# Mutating an antibody Fv against a PepSY-like domain protein

The target is a putative beta-lactamase-inhibitor-like PepSY-like domain-containing protein from Chitinophagaceae.

Target sequence: MKMLMLLAVLLTGSAALAQDVPASQVPASITKAFRAKFPRTTGLDWEKKGNLYEADFDVNMVDHKALFDETGKLVAFKRDIRNADLPAAVKKTIQADYKDYRIDDVQRLERNGEVYYQVELDGKPGDQKLVFTKDGKVDSTQQYW

Starting Fv, numbered sequentially along each chain: VH: QVQLVQSGAEVKKPGSSVKVSCKASGGDFRYYIISWVRQAPGQGLEWMGSIIVIYDTTNYAQKFQGRVTITADESTSTAYMELSSLRSEDTAVYYCARLTRRRFDHWGQGTLVTVSS VL: DIQMTQSPSSVSASVGDRVTITCRASQGISKYLNWYQQKPGKAPKLLIYAAKSLQSGVPSRFSGSGSGTDFTLTISSLQPEDFATYYCQQSYSDFTFGQGTKVEIK

The two are predicted to dock like this:
């Protein structure tokens, strides 16, 4: 599936080239929704990713990101968490299926009202970026953010 | 786009105080964390303290506790660092920097403070 | 206080060389390690944050690796504009910088 792998790499690369947006250019519906959901934040910066707006910010020194659509709907948000905060089922799957990898980064993701866990695993032949359900199953239909 | 512009160089006598300003532009200053980092001649970098502007909350490195005061004025988008009881070893370049998501992503140009008798 | 120790203190290198700088924390700091470049008379410039993430506008020849206590900055092919002093800095608890590594023309 060489063509499919090449296409996936190109799509991933394109999505990674988001454009910084000054706060004055973010639609008012989005900034209003942001302040309603996250009233006490610091370090706020905005990027435009296609037709979505990404807020990068801190809450109590914890890194957060949030995605809003053009109408001001919060479609996803995530925050850094500790390894200890992963559900036991997720840790069990990692120990069973990725035993030669080290957990490098973990985040709690809410997407369209559902909770997921993003885990970056460091190992050979290369790092793994996985999205888990709370029940410890890898969900390959969820794009790693 | 974010810019931090600092006040000019100063020459001070031992035992006096210095107050350095840091004017921010290119964003919403209320949501900044402004930090102060100094560098003695030929030496490395040393964090002194930070202010979370919207909460008016400061955090100081233990070494400077009691000698440093960091403030911010939202109406002028300006942060200040005041260092008291100056000694010759306080001769350094003093930087303001914005702390964003655990990193210093924007820096002022630096302010040389020389303490000599 | 978390102490950050860089190695080497200086390196002489030529344009095109691969340069590796290491940084060790006195205790575990997870991924919370940043790298800065500083040229004489200038403010530091952020290169790498969270151990491995490249700051916007930084050339891809710069890369970071590591977690916990041992971290590495790599410049894959040194360019004339890369002659500078490099600092690591932990952001796990307070902010402590390494003593710096000067990269000089051989």
């Amino acid at each position: 599936m060489k063509m499919l792998m090449l296409l996936a790499v190109l799509l991933t690369g394109s999505a990674a080239l988001a454009q910084d947006v000054p706060a004055s250019q973010v639609p008012a519906s989005i900034t209003k929704a942001f302040r309603a959901k996250f009233p006490r934040t610091t370090g706020l910066d905005w990027e435009k990713k296609g037709n979505l707006y990404e807020a990068d910010f801190d809450v109590n020194m914890v890194d957060h990101k949030a995605l809003f659509d053009e109408t001001g709907k919060l479609v996803a948000f995530k925050r850094d968490i500790r390894n200890a905060d992963l559900p036991a089922a997720v840790k069990k799957t990692i120990q069973a299926d990725y035993k030669d990898y080290r957990i490098d980064d973990v985040q709690r993701l809410e997407r369209n009202g559902e909770v997921y866990y993003q885990v970056e695993l460091d190992g050979k032949p290369g790092d793994q970026k996985l999205v888990f359900t709370k029940d410890g199953k890898v969900d390959s239909t969820q794009q790693y953010w | 786009q974010v810019q931090l512009v600092q006040s000019g160089a100063e020459v001070k006598k031992p035992g006096s105080s210095v107050k350095v300003s840091c004017k921010a532009s290119g964003g919403d200053f209320r949501y900044y964390i402004i930090s102060w980092v100094r560098q003695a001649p030929g030496q490395g970098l040393e964090w002194m303290g930070s202010i979370i502007v919207i909460y008016d909350t400061t955090n100081y490195a233990q070494k400077f506790q009691g000698r440093v005061t960091i403030t911010a004025d939202e109406s002028t988008s300006t942060a200040y660092m005041e260092l008291s009881s100056l000694r010759s070893e306080d001769t350094a370049v003093y930087y303001c920097a914005r702390l964003t998501r655990r990193r210093f992503d924007h820096w002022g140009q630096g302010t040389l403070v020389t303490v000599s008798s | 206080d978390i102490q950050m120790t860089q190695s080497p203190s200086s390196v002489s290198a030529s344009v095109g060389d691969r340069v590796t700088i290491t940084c060790r924390a006195s205790q575990g700091i997870s991924k919370y390690l940043n790298w800065y470049q500083q040229k004489p008379g200038k403010a530091p410039k952020l290169l790498i944050y969270a151990a491995k993430s490249l700051q916007s506008g930084v050339p891809s020849r710069f890369s970071g690796s590591g977690s916990g206590t041992d971290f590495t900055l790599t410049i894959s092919s040194l360019q004339p504009e890369d002659f500078a002093t490099y600092y690591c800095q932990q952001s796990y608890s307070d902010f402590t910088f390494g003593q710096g590594t000067k990269v000089e023309i051989k």

All structures and outcomes described here are a model's predictions, unverified by experiment.

## Design 1: heavy-chain I33N/I52H/Y55P/R98Y

The binder bearing heavy-chain I33N/I52H/Y55P/R98Y is predicted to engage the target less tightly than the parent sequence, meaning the best design so far. In the starting heavy chain, Ile33 rests on target Thr42, Ile52 grazes it, Tyr55 lies against target Arg40, and Arg98 forms a salt bridge with target Asp45.

The variant has no reliable placement on the target. Lost packing and lost charge are both plausible causes, but no single mutation can be blamed. The starting Fv remains the parent.

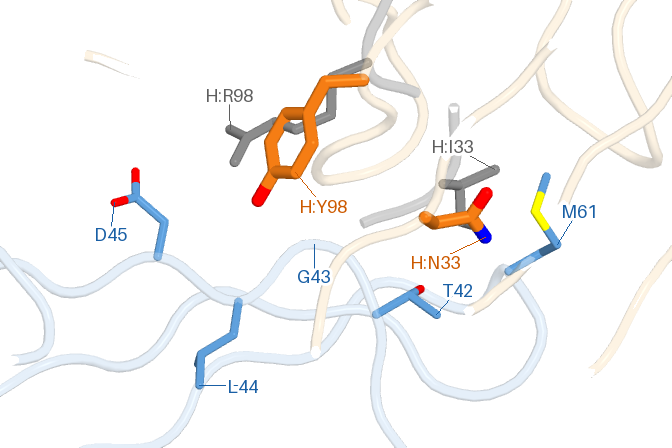
Heavy-chain R98Y and I33N near target Thr42, Asp45 and Met61, with old side chains gray, new ones orange and target residues blue. In every panel, a dashed line is a polar contact in that particular model; some don't hold up in repeat predictions, and the text doesn't count them.

## Design 2: light-chain S93T

With light-chain S93T, affinity for the target is expected to stay about the same. Threonine adds a methyl group while keeping the hydroxyl, but neither residue makes a lasting target contact from this CDR-L3 position. The parent sequence is unchanged.

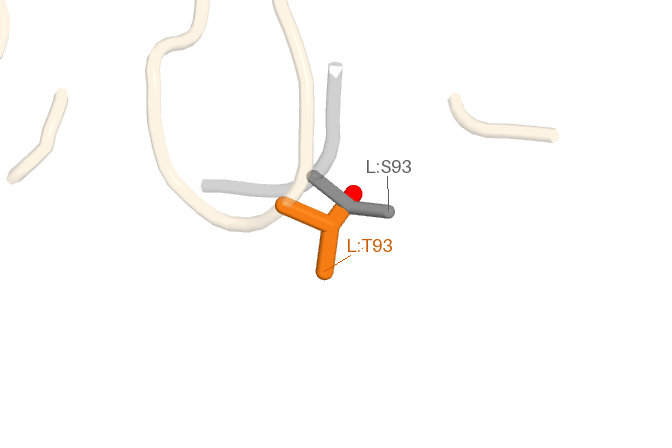
Light-chain S93T, with no target residue close enough to draw.

## Design 3: heavy-chain Y31L/Y55V

The model estimates that heavy-chain Y31L/Y55V diminishes binding. In CDR-H1, Tyr31 leans on target Arg35 and shares a backbone hydrogen bond with target Gly43, while Tyr55 in CDR-H2 meets target Arg40.

Aromatic rings can pair favorably with arginine in a way that leucine and valine cannot. That may matter here, but the variant's pose is too uncertain to tell. Both mutations are dropped.

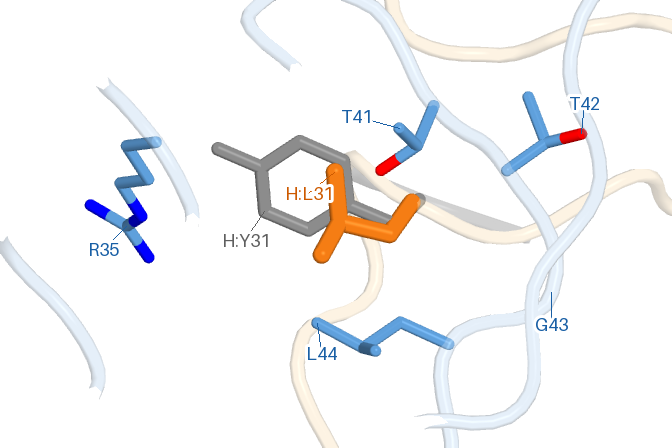
Heavy-chain Y31L beside target Arg35, Thr42 and Gly43.

## Design 4: heavy-chain Y31N/Y55E and light-chain S30N/S93T

Heavy-chain Y31N/Y55E with light-chain S30N/S93T yields a far tighter predicted binder, which becomes the parent sequence. Heavy-chain Asn31 gives up target Arg35 but keeps the backbone bond to Gly43. Heavy-chain Glu55 still lies along target Arg40, and its negative charge adds a salt bridge.

Where serine had no stable contact, light-chain Asn30 hydrogen-bonds to target Asn83 and sits against Ile103 and Asp104. Light-chain Thr93 just reaches target Arg82.

The pose also shifts. Heavy-chain Ile33 and Ile52 gain packing with target Met61, while losses include the bridge from heavy-chain Arg98 to target Asp45. With so much changing, the credit belongs to the set.

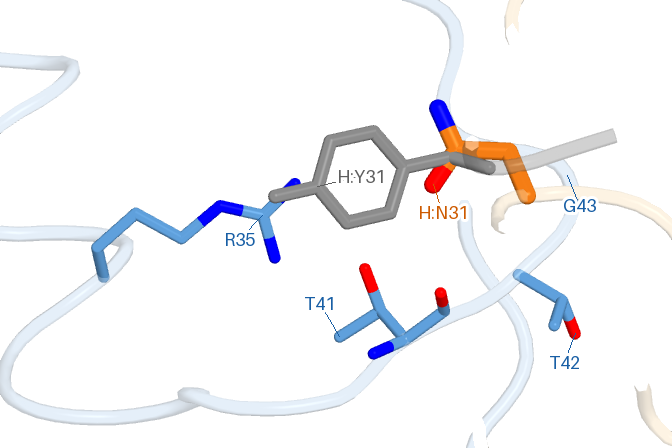
Heavy-chain Y31N beside target Arg35, Thr42 and Gly43.

## Design 5: heavy-chain Y32F/T100P/R102T and light-chain K31H

With heavy-chain Y32F/T100P/R102T and light-chain K31H, the modelled interface is far worse than that of the parent sequence, which stays. Heavy-chain Tyr32 and Thr100 only skim the target. By contrast, heavy-chain Arg102 forms salt bridges with target Asp63 and Asp80, as light-chain Lys31 does with target Asp105 and Glu120.

Threonine is neutral and histidine mostly so, making lost attraction to this acidic surface a reasonable suspect. Proline could also distort CDR-H3. No dependable pose emerges to separate these ideas.

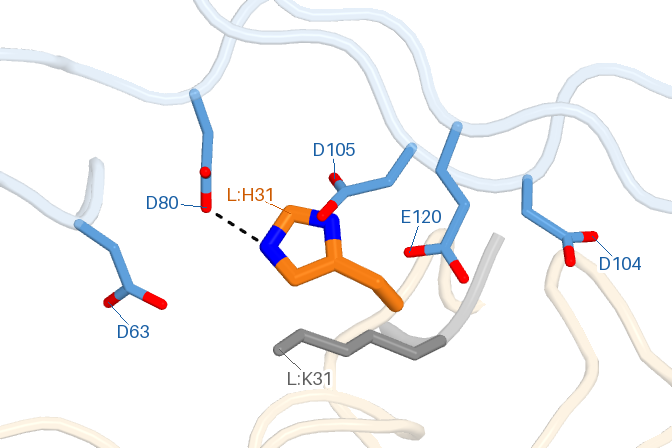
Light-chain K31H near target Asp104, Asp105 and Glu120.

## Design 6: heavy-chain R101K

The heavy-chain R101K variant is expected to bind far less tightly than the parent sequence, and is discarded. At this CDR-H3 position, lysine preserves the salt bridge to target Asp45, the hydrogen bonds to Gly43 and Asp58, and the contact with Asp56. It loses arginine's packing against target Phe57, Asp58 and Asp63.

Since the charge is unchanged, shape probably matters: arginine's broad, flat guanidinium group can cover surface that lysine's small tip cannot.

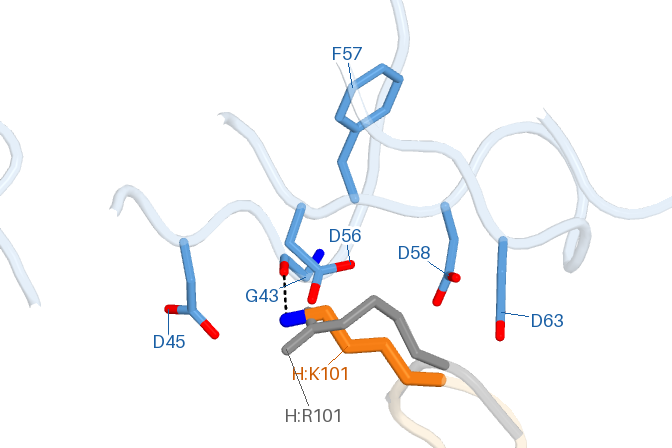
Heavy-chain R101K among target Asp45, Asp56, Phe57, Asp58 and Asp63.

## Design 7: heavy-chain I54A/E55W and light-chain K52R/Y92W

The binder bearing heavy-chain I54A/E55W and light-chain K52R/Y92W is predicted to hold the target far less tightly than the parent sequence does. Heavy-chain Ala54 no longer reaches target Arg40, and heavy-chain Trp55 spreads over target Arg40, Thr41 and Thr42 without glutamate's salt bridge. Light-chain Arg52 gains a bridge to target Glu120, while light-chain Trp92 loses a faint contact with target Asn83.

Elsewhere, heavy-chain Ile52 loses its packing with target Asn60 and Met61, and heavy-chain Arg102 its bridge to target Asp63. The losses apparently outweigh the gains, and nothing is kept.

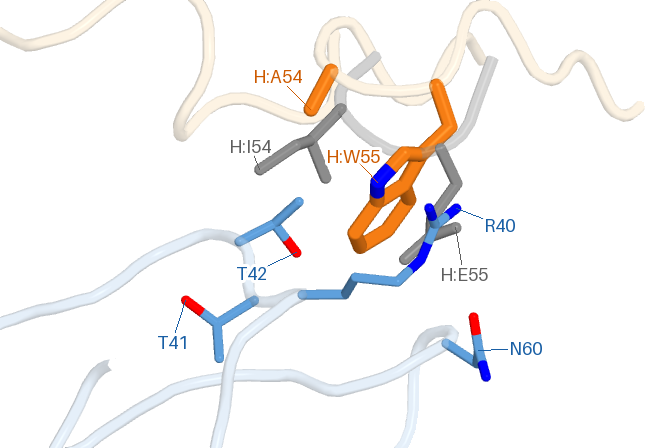
Heavy-chain E55W and I54A near target Arg40, Thr41, Thr42 and Asn60.

## Design 8: heavy-chain R101Y

With heavy-chain R101Y, predicted affinity falls sharply, and the model cannot settle on a pose. Tyrosine offers a flat surface, but it cannot form arginine's salt bridge with target Asp45. Taken with the lysine result, this suggests that the site needs both shape and charge. Arginine stays.

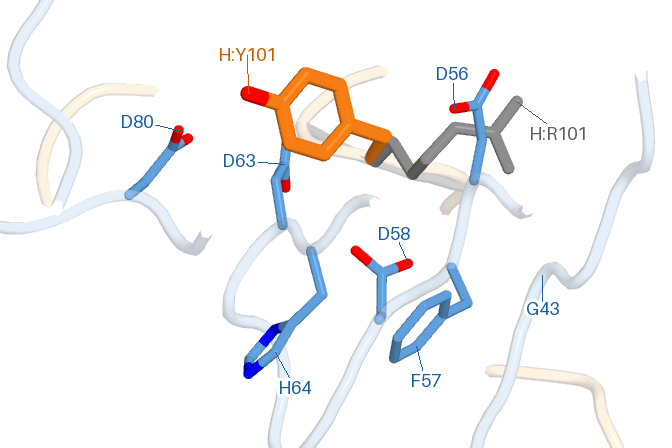
Heavy-chain R101Y laid onto the parent's pose, near target Asp56, Phe57, Asp58 and Asp63.

## Design 9: heavy-chain N31Y

The model estimates that heavy-chain N31Y greatly diminishes binding. This reversal isolates one mutation from design 4 and supports keeping asparagine.

The contacts do not explain why: both residues have made the backbone bond to target Gly43, and this variant has no trustworthy pose. Perhaps the ring suits the starting arrangement but not the shifted one.

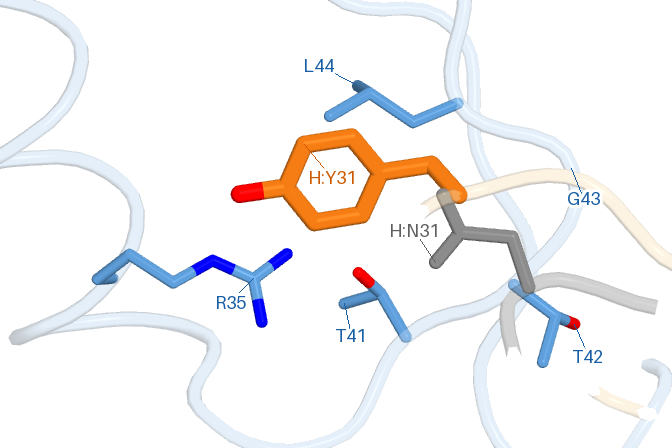
Heavy-chain N31Y beside target Arg35, Thr42, Gly43 and Leu44.

## Design 10: heavy-chain I52F/N59L and light-chain Y92T/T93S

Applying heavy-chain I52F/N59L and light-chain Y92T/T93S yields a far looser predicted binder, so the parent sequence stands. Heavy-chain Ile52 nestles against target Asn60 and Met61, whereas the other replaced residues only brush target Met61, Asn83 and Arg82.

A rigid phenyl ring might crowd the target's Met61 loop. With several mutations and no clear placement, that remains a guess.

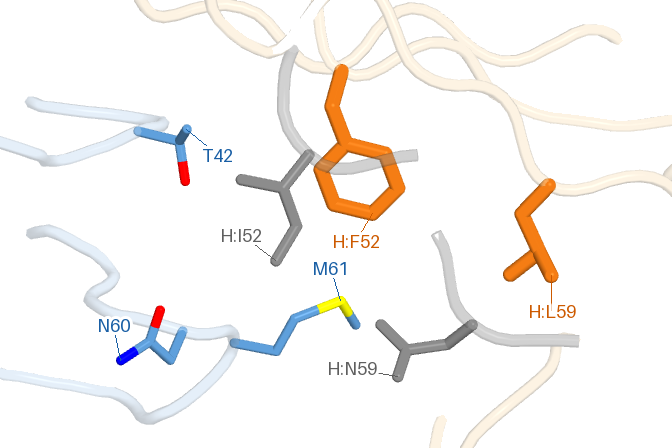
Heavy-chain I52F and N59L near target Thr42, Asn60 and Met61.

## Design 11: heavy-chain I33A

With heavy-chain I33A, the computed interface is better than that of the parent sequence, and the mutation is carried forward. Isoleucine at this CDR-H1 position presses against target Thr42 and Met61, while alanine hardly reaches Thr42.

In exchange, heavy-chain Leu99 now meets target Met61, and heavy-chain Arg101 regains a hydrogen bond to the backbone of target Asp56. Trimming one side chain seems to let CDR-H3 seat better, which is a reason to look beyond the mutated residue.

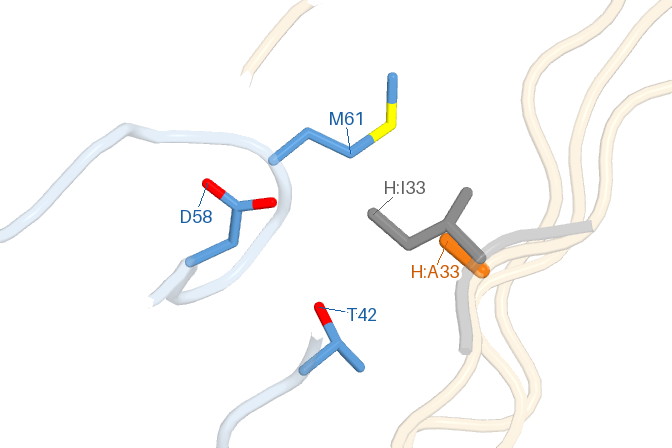
Heavy-chain I33A near target Thr42, Asp58 and Met61.

## Design 12: heavy-chain I54K/R101H

The heavy-chain I54K/R101H variant is expected to bind far less tightly than the parent sequence, and is set aside. Heavy-chain Ile54 touches target Arg40 and hydrogen-bonds to it through its own backbone, so lysine could bring like charges together. Histidine, short and mostly neutral, is unlikely to reproduce the network of heavy-chain Arg101.

The pose is unresolved and either mutation could contribute, though designs 6 and 8 cast suspicion on R101H.

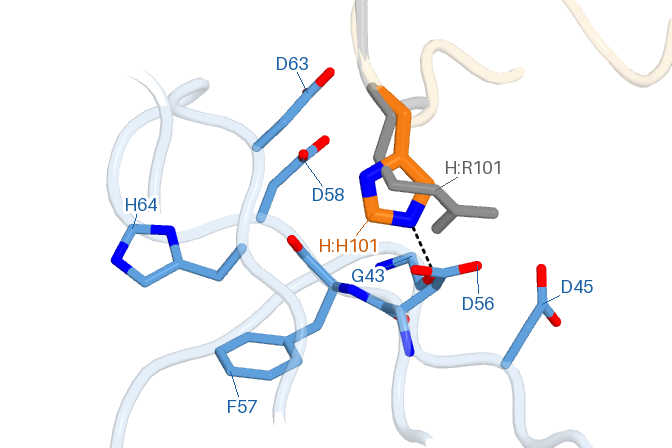
Heavy-chain R101H among target Asp45, Asp56, Phe57, Asp58 and Asp63.

## Design 13: light-chain Y32K/T93I

The binder bearing light-chain Y32K/T93I is predicted to engage the target more tightly than the parent sequence, and replaces it. In CDR-L1, Tyr32 hydrogen-bonds to target Asp80 and Asp105, and lysine turns these contacts into salt bridges. Light-chain Ile93 settles against target Arg82, which threonine only grazed, and light-chain Tyr92 joins it.

Heavy-chain Arg102 meanwhile trades its bridges to target Asp63 and Asp80 for a hydrogen bond to the backbone of target Met61. Charge pairing and added packing may both help, but their shares cannot be separated.

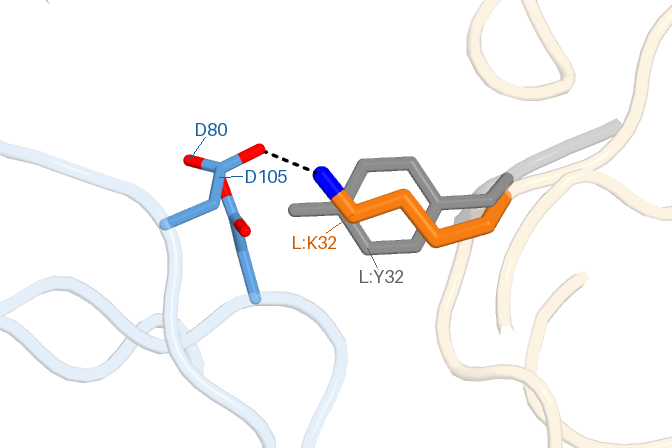
Light-chain Y32K beside target Asp80 and Asp105.

## Design 14: heavy-chain R102L

With heavy-chain R102L, affinity is expected to decrease. Leucine's side chain cannot hydrogen-bond to the backbone of target Met61, and makes only glancing contact with that residue and Asp80. Light-chain Asn30 also loses its packing against target Ile103.

Even without its earlier salt bridges, arginine appears useful as a hydrogen-bond donor beside an acidic surface, and it is retained.

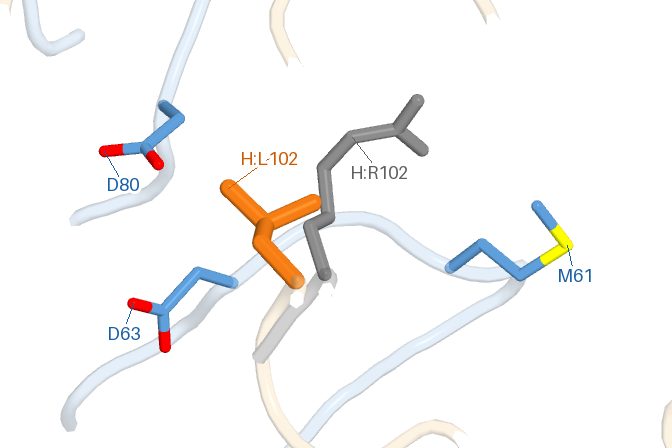
Heavy-chain R102L near target Met61, Asp63 and Asp80.

## Design 15: heavy-chain A33Y and light-chain N30D

The model estimates that heavy-chain A33Y with light-chain N30D greatly weakens binding. Tyrosine puts bulk near target Thr42, where trimming helped. Aspartate adds negative charge where light-chain Asn30 touches target Asn83, Ile103 and Asp104.

Crowding and repulsion are both conceivable, and there is no reliable complex to inspect. The parent sequence is kept.

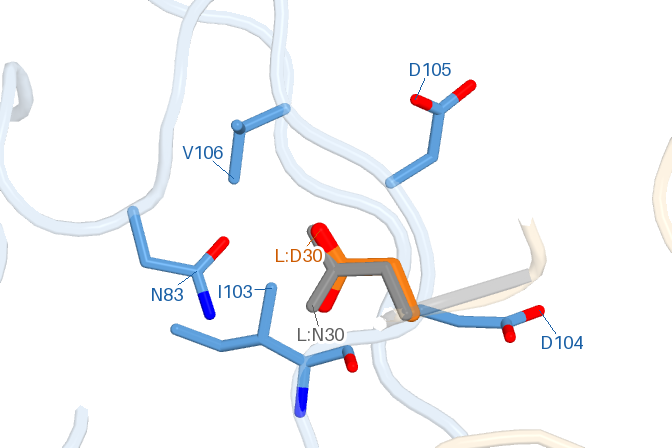
Light-chain N30D laid onto the parent's pose, near target Asn83, Ile103 and Asp104.

## Design 16: heavy-chain E55W/R102W and light-chain N30V/K31Y

Heavy-chain E55W/R102W with light-chain N30V/K31Y yields a far looser predicted binder, which is not carried forward. Heavy-chain Glu55 lies against target Arg40, heavy-chain Arg102 hydrogen-bonds to target Met61, and light-chain Asn30 to target Asn83. Light-chain Lys31 bridges target Asp105 and Glu120.

The replacements are uncharged and mostly bulky, probably a poor match for this polar surface. The variant's placement is uncertain, and no one mutation can be singled out.

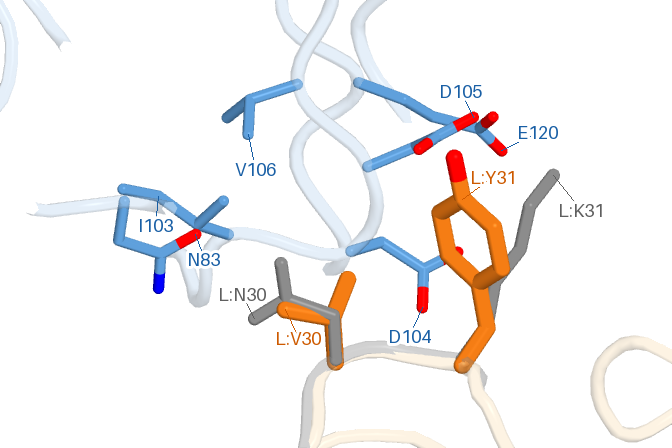
Light-chain K31Y and N30V laid onto the parent's pose, near target Asn83, Asp104, Asp105 and Glu120.

## Design 17: light-chain N30D

With light-chain N30D alone, the predicted interface is about equal to that of the parent sequence, which stays. Aspartate keeps the hydrogen bond to target Asn83 and the packing against Asp104. Packing with target Ile103 is lost, as are light-chain Tyr92's contacts with target Arg82 and Asn83, at little apparent cost.

This tolerance points to heavy-chain A33Y as the likelier problem in design 15.

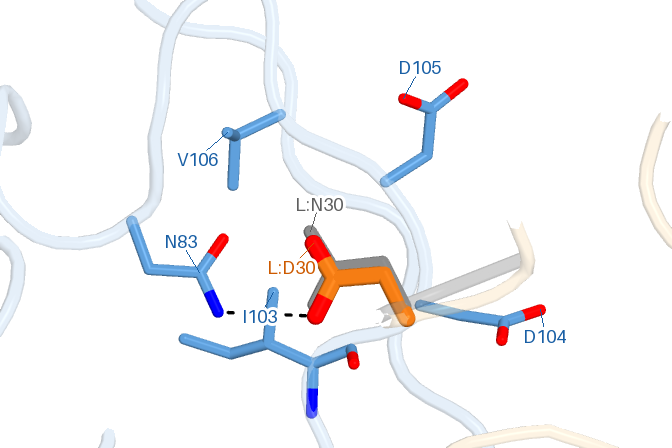
Light-chain N30D beside target Asn83, Ile103 and Asp104.

## What this target wants from a binder

Design 13 is the best overall, with a confidently modelled interface and far better predicted binding than the starting Fv. It carries heavy-chain Y31N/I33A/Y55E and light-chain S30N/Y32K/S93I.

Final sequence: VH: QVQLVQSGAEVKKPGSSVKVSCKASGGDFRNYAISWVRQAPGQGLEWMGSIIVIEDTTNYAQKFQGRVTITADESTSTAYMELSSLRSEDTAVYYCARLTRRRFDHWGQGTLVTVSS VL: DIQMTQSPSSVSASVGDRVTITCRASQGINKKLNWYQQKPGKAPKLLIYAAKSLQSGVPSRFSGSGSGTDFTLTISSLQPEDFATYYCQQSYIDFTFGQGTKVEIK

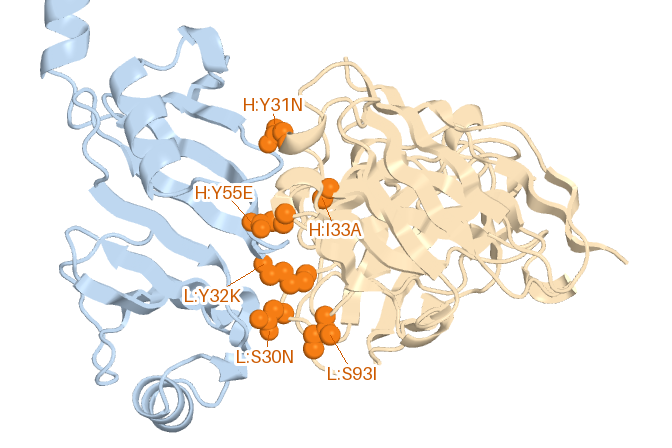
The final complex, with the target pale blue, the binder pale orange and side chains that differ from the start as orange spheres.

The predictions favor positive side chains facing the target's acidic strands. The clearest case is heavy-chain Arg101, which engages target Asp45, Asp56, Phe57, Asp58 and Asp63, and which neither lysine nor tyrosine can replace. Light-chain Lys31 and Lys32 together pair with target Asp80, Asp105 and Glu120, and heavy-chain position 102 prefers arginine to leucine.

Near target Thr42 and Gly43, they favor compact residues: heavy-chain Asn31 and Ala33. Nonpolar heavy-chain Ile52 and Leu99 meet target Met61, while heavy-chain Ile54 and Glu55 lie against target Arg40. Light-chain Tyr92 and Ile93 cover target Arg82, and light-chain position 30 accepts asparagine or aspartate as a partner for target Asn83.

The predictions argue against replacing heavy-chain Arg101 or putting tyrosine back at heavy-chain position 31. On the less direct evidence of combined mutations, they also disfavor aromatic bulk at heavy-chain positions 33 and 52, and removing the charge of light-chain Lys31.